Side-chain swaps in a minibinder against elongation factor P

The target was elongation factor P from Planctomycetota.

Target sequence: MPIKATDIKRGQALLWEGQLQVVLGTEFVKPGKGPAYVQAKMKNIETGTIKVNRLNSSDKVDNVTIDRRTMQYLYDSSGQGKGPFVFMDSETFDQVEIDGDVVPTEQSQWMKENVEVVVMMYEAKALGIELPPVVELEITETAPQPKGATATNQLKEATTETGARVRVPPFIEVGQVVRINPETGEYMSKA

Starting binder: DEEIAIRREIIKLKNGKERILIFLRYKKGDKVSERILVLLGKTSPEKILREAMEALEKLMEQQ

All the structures and changes in binding described here were computed, and none was measured.

Trial 1 made the swaps N15S/E34D in the starting binder, our first template. Loop residue N15 hydrogen-bonded to the backbone of target S78 and G79 and lay against Q80, while E34 rested on target F93. Computed binding went down sharply. The variant could not be placed reliably, perhaps because the shorter side chains fell short of their partners.

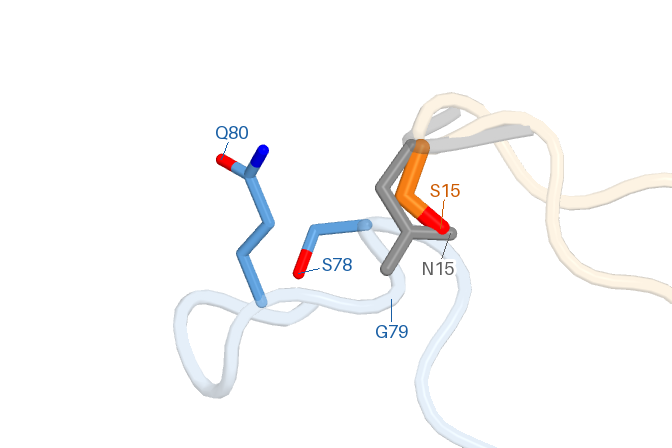
N15S near target S78, G79 and Q80, with the old side chain in gray, the new one in orange and target residues in blue. Throughout, dashed lines are the polar contacts of just the one model drawn; the text goes by what most predictions agree on, which may be fewer bonds.

Trial 2 tried I11A/R19K. The binder's I11 sat against target Y75, and R19 formed a salt bridge with target E113. The modelled interaction got much weaker, with no dependable pose. Alanine offers an aromatic ring little surface, and lysine keeps the charge but lacks arginine's forked hydrogen-bonding tip, so either could have been responsible.

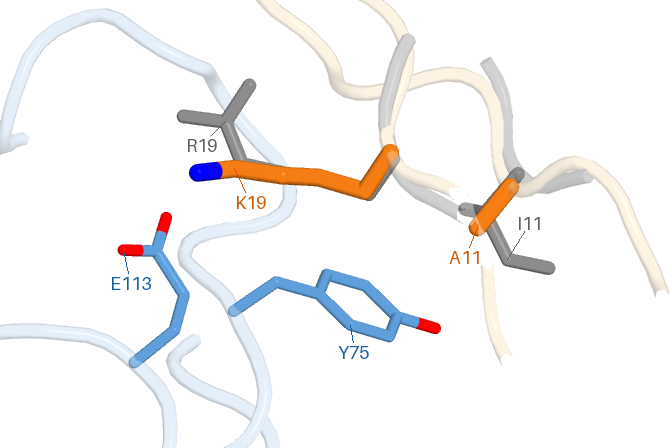
I11A/R19K overlaid on the template's pose, with target Y75 and E113.

Trial 3 combined I11F/I36R/L37Y/V38I. Besides I11 on Y75, this involved the binder's third strand: I36 touched target L74 and M88, L37 grazed N114, and V38 touched L74 and E113. The backbones of I36 and V38 bonded to target Q72 and N114, respectively. The set was predicted to impair binding severely and left the pose uncertain. Four larger side chains may have crowded a close fit.

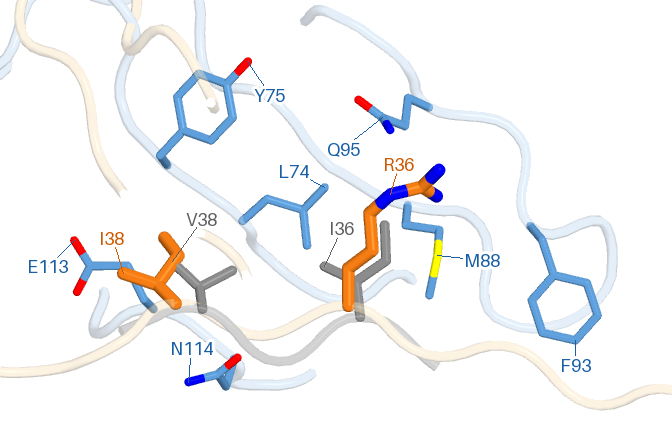
I36R and V38I overlaid on the template's pose, near target L74, M88, E113 and N114.

In trial 4 came I11M/L13Q. Both original residues leaned on target Y75, and L13 also reached S77 and G79. The variant was predicted to bind far more weakly, and no clear arrangement emerged. Flexible methionine and polar glutamine plausibly covered the tyrosine less well than two branched hydrocarbons had.

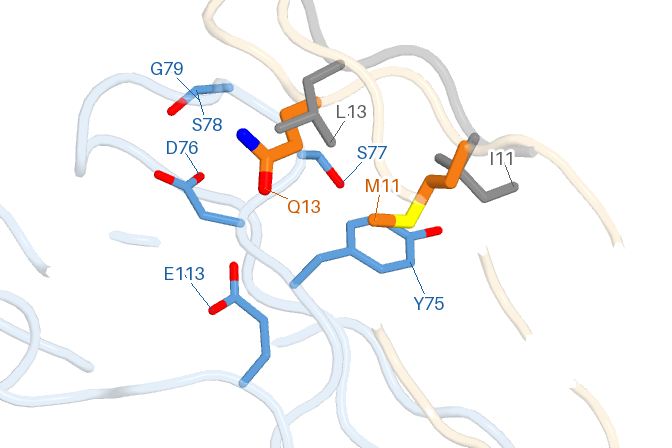
I11M/L13Q overlaid on the template's pose, near target Y75, S77 and G79.

Trial 5, L13F/N15H, put rings at two positions that met the target's stretch from Y75 to Q80. Computed binding fell steeply, again without a trustworthy pose. The rings may have been too bulky to sit so close to the target's backbone.

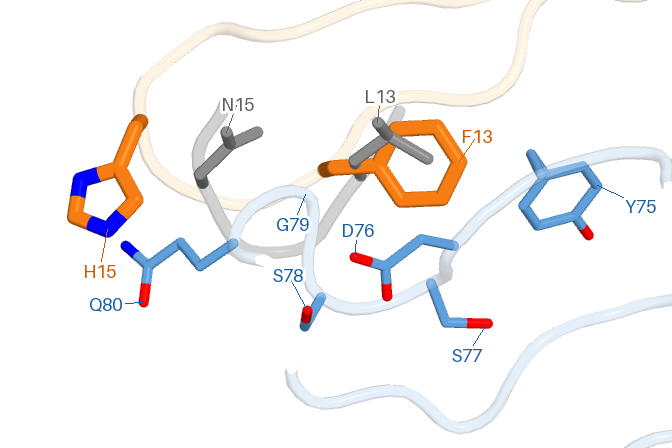
L13F/N15H overlaid on the template's pose, along target Y75 to Q80.

Trial 6 paired K14L/I36N. K14 shared a backbone hydrogen bond with target S77 and lay against S78, while I36 covered L74 and M88. The modelled interaction got weaker, and the binder's position became unclear. Polar asparagine would seem a poor partner for those two greasy residues, though K14L may have contributed.

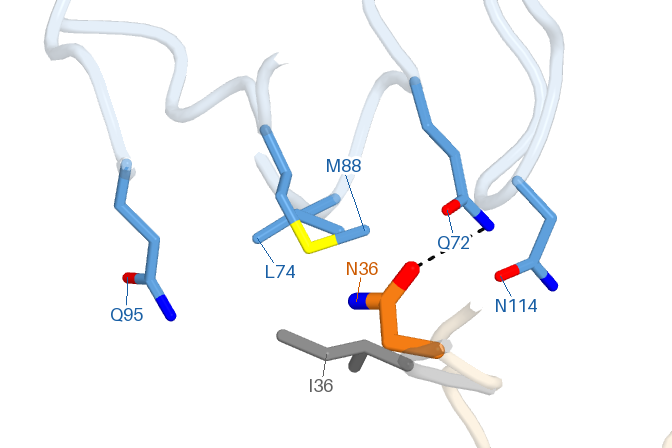
I36N near target Q72, L74 and M88.

Trial 7 was I10K/I36V, changing I10, which had no lasting target contact, and trimming I36 over L74 and M88. This was predicted to impair binding. Valine kept both contacts and the backbone bond to Q72, so the contacts did not explain the loss. It may have filled the space less fully, or lysine may have unsettled the binder's first strand.

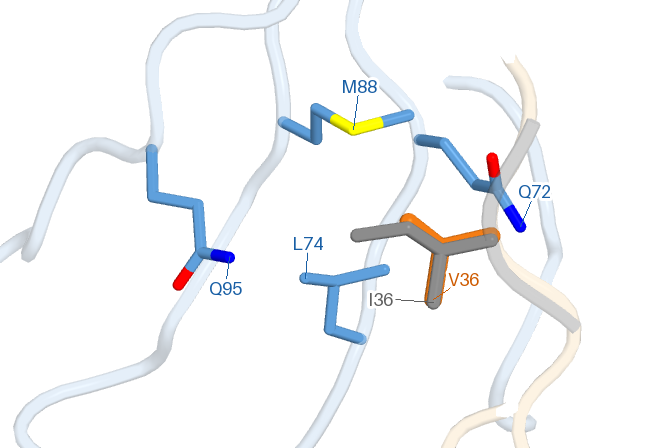
I36V near target Q72, L74 and M88.

Trial 8 brought K14R/L21F/F23S/E34K. On the target, K14 met S77 and S78, L21 touched Y75, F23 brushed Q95, and E34 lay on F93. Computed binding dropped a long way, and no pose was convincing. Crowding at Y75 or the loss of a ring from the binder's sheet could have been the cause.

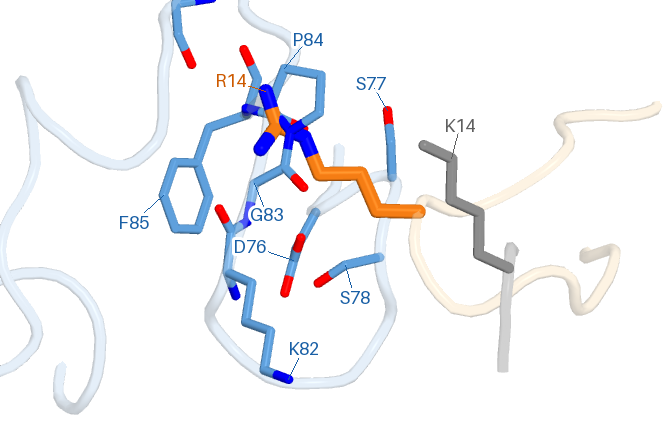
K14R overlaid on the template's pose, near target D76, S77 and S78.

Trial 9 took K14R/E34R, returning to the positions on target S77, S78 and F93. The variant was predicted to bind more weakly. Both arginines kept the earlier contacts, leaving no evident reason. Since this loss was smaller than in trial 8, K14R alone probably did not account for that result.

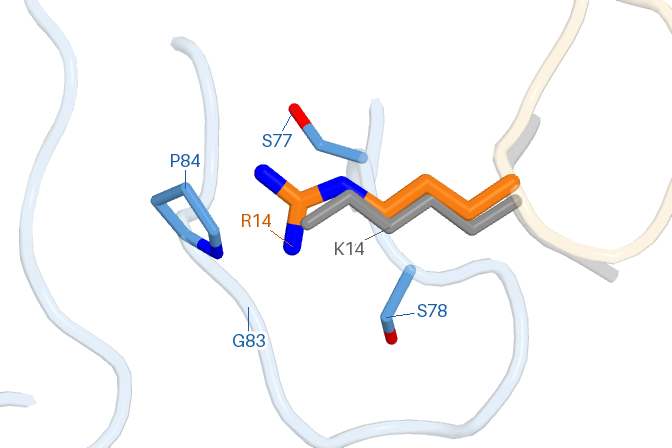
K14R near target S77, S78, G83 and P84.

Trial 10 made E34M/G41A, at the glutamate on target F93 and a loop glycine with no regular target contact. The modelled interaction got stronger, and this became the template. M34 still lay on F93, and A41 stayed clear of the target. Methionine may have suited the aromatic ring, or alanine may have steadied the loop; the trial could not separate them.

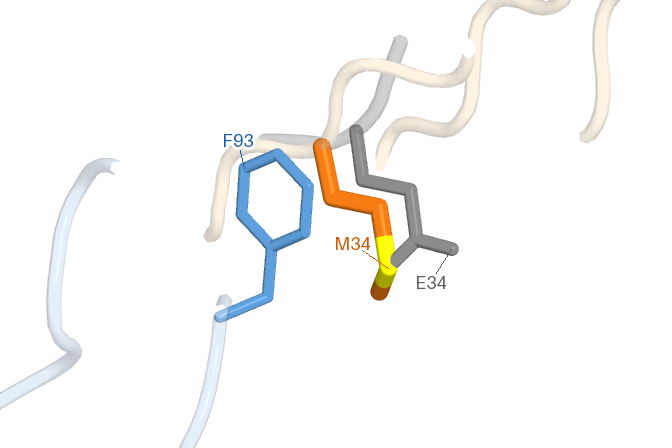
E34M beside target F93.

Trial 11 added L37Q/K42N. L37 only skimmed target N114, and loop residue K42 had no persistent partner. Computed binding went up, so both swaps were carried forward. The contacts hardly changed and offered no explanation, although a polar residue may have been more comfortable than leucine at the rim of the interface.

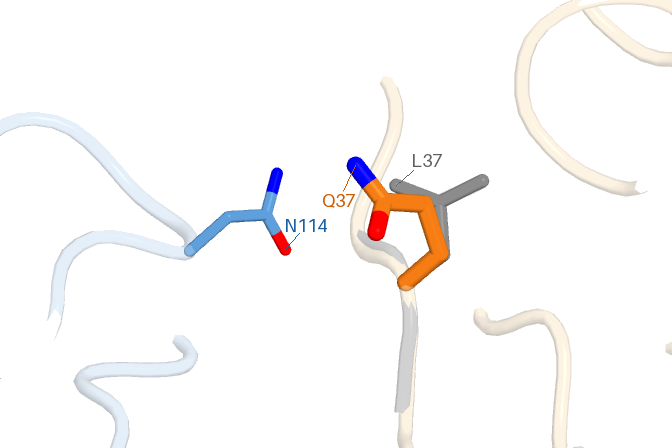
L37Q beside target N114.

Trial 12 tested I11V/R35K. I11 rested on target Y75, and R35 lightly touched Q72, M88 and N114. Conservative as they looked, the swaps were predicted to impair binding greatly, and the pose became unreliable. Every replacement of I11 had now accompanied a large loss, suggesting a need for isoleucine's shape, though none had been made alone.

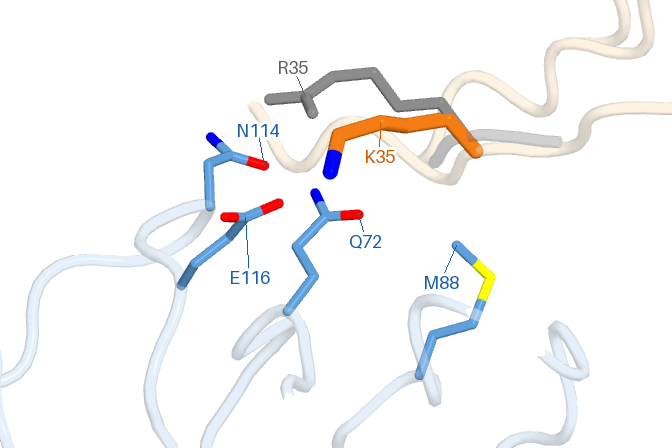
R35K overlaid on the template's pose, near target Q72, M88, N114 and E116.

Trial 13 introduced K17E/F23H/L40K/Q62R. F23 and L40 had only glancing contact with target Q95 and E113, respectively, and K17 and Q62 had no steady partners. The variant was predicted to bind more tightly and became the template. Both glancing contacts disappeared, while R62, on the binder's helix, just reached target S90. A more polar rim may have helped, but no single swap could be credited.

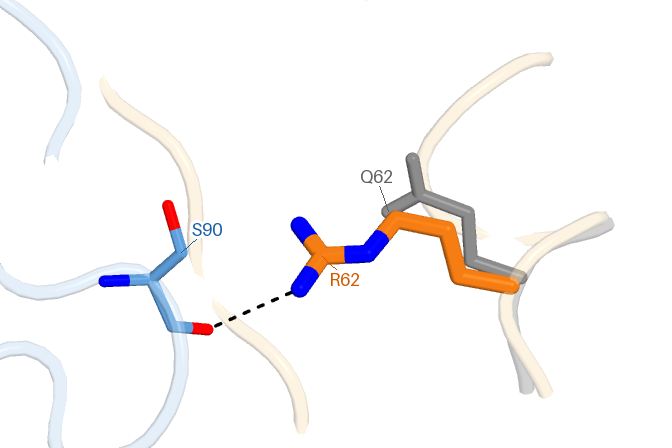
Q62R beside target S90.

Trial 14 applied L13Y/R19H/V32L/I36S. L13 lay on target Y75, S77 and G79, R19 paired with E113, V32 grazed F93, and I36 covered L74 and M88. The modelled interaction got far weaker, and the binder shifted. Y13 now met L74 and Y75, H19 lost the salt bridge, L32 left F93, and S36 kept only its backbone bond to Q72. The binder's I11 came off Y75, and its K14 left S77 and S78, joining K12 in bonding to target Q95. Those new bonds apparently could not replace the lost anchors.

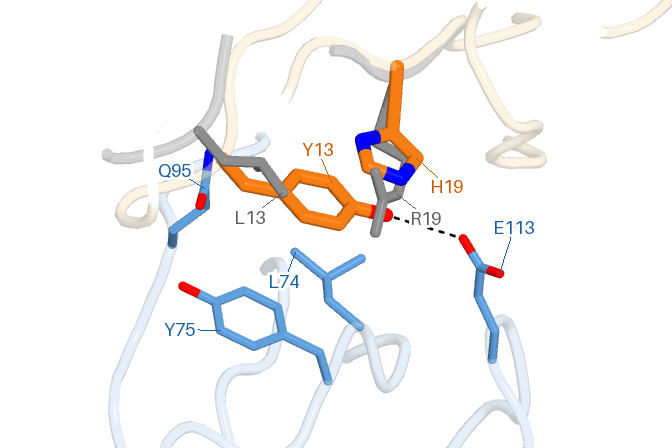
L13Y and R19H with the template laid onto the new pose, near target L74, Y75, Q95 and E113.

Trial 15 made K14Q/M34Q/I36K/Q37N. K14 met target S77 and S78, M34 touched F93, I36 covered L74 and M88, and Q37 skimmed N114. Computed binding went down heavily. Yet the contacts survived, and K36 even gained a hydrogen bond to target Q95. One possible cost, invisible in the contacts themselves, was placing a charge beside hydrophobic L74 and M88.

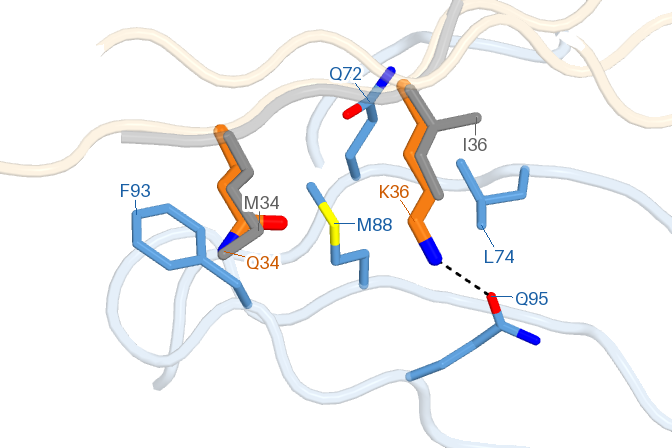
M34Q and I36K near target Q72, L74, M88, F93 and Q95.

Trial 16 was S33A/M34E, where S33 brushed target F93 and M34 rested on it. Computed binding was essentially unchanged, and the template stayed. Both contacts remained. That glutamate could return without an evident cost cast doubt on methionine as the source of the gain in trial 10, although the rest of the binder now differed too.

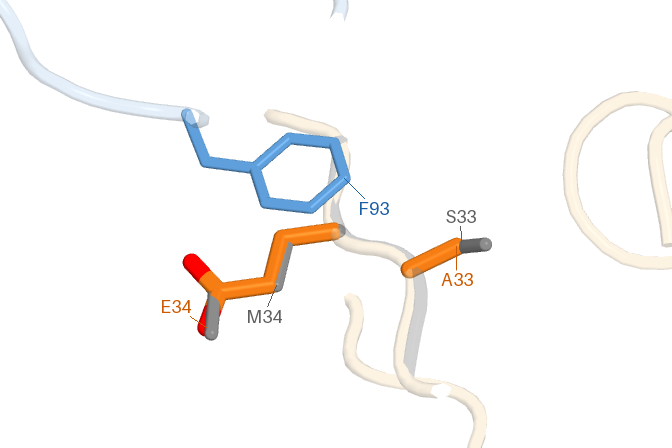
S33A/M34E beside target F93.

The best design was therefore that of trial 13, carrying K17E/F23H/E34M/L37Q/L40K/G41A/K42N/Q62R. It was predicted, with a confident interface, to bind far more tightly than the start. It kept all the main original contacts, and its R35 now lay more fully against target Q72.

Final binder: DEEIAIRREIIKLKNGEERILIHLRYKKGDKVSMRIQVLKANTSPEKILREAMEALEKLMERQ

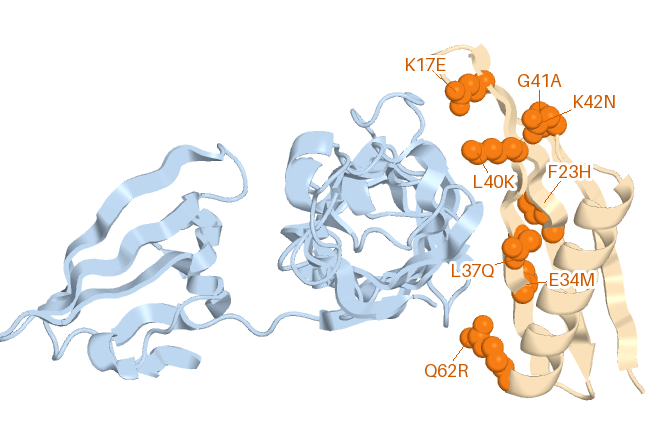
The whole final complex, with the target in pale blue, the binder in pale orange and side chains that differ from the start as orange spheres.

So what did this target want? The predictions favored branched hydrophobic side chains at the center: binder I11, L13 and L21 around target Y75, I36 over L74 and M88, and V38 against L74 and E113. Around them, they favored keeping K14 and N15 along the target's S77 to Q80 loop, R19 paired with E113, and the backbone bonds from binder positions 36 and 38 to Q72 and N114. Over target F93, either methionine or glutamate served at position 34.

The predicted gains came with swaps at the margins, mostly to polar residues. Variants that shrank, enlarged or added polarity to the central side chains all fared worse, even when a new hydrogen bond appeared. Because swaps always came in groups, these preferences remain inferences, but the predictions favored leaving that center intact and tuning its edges.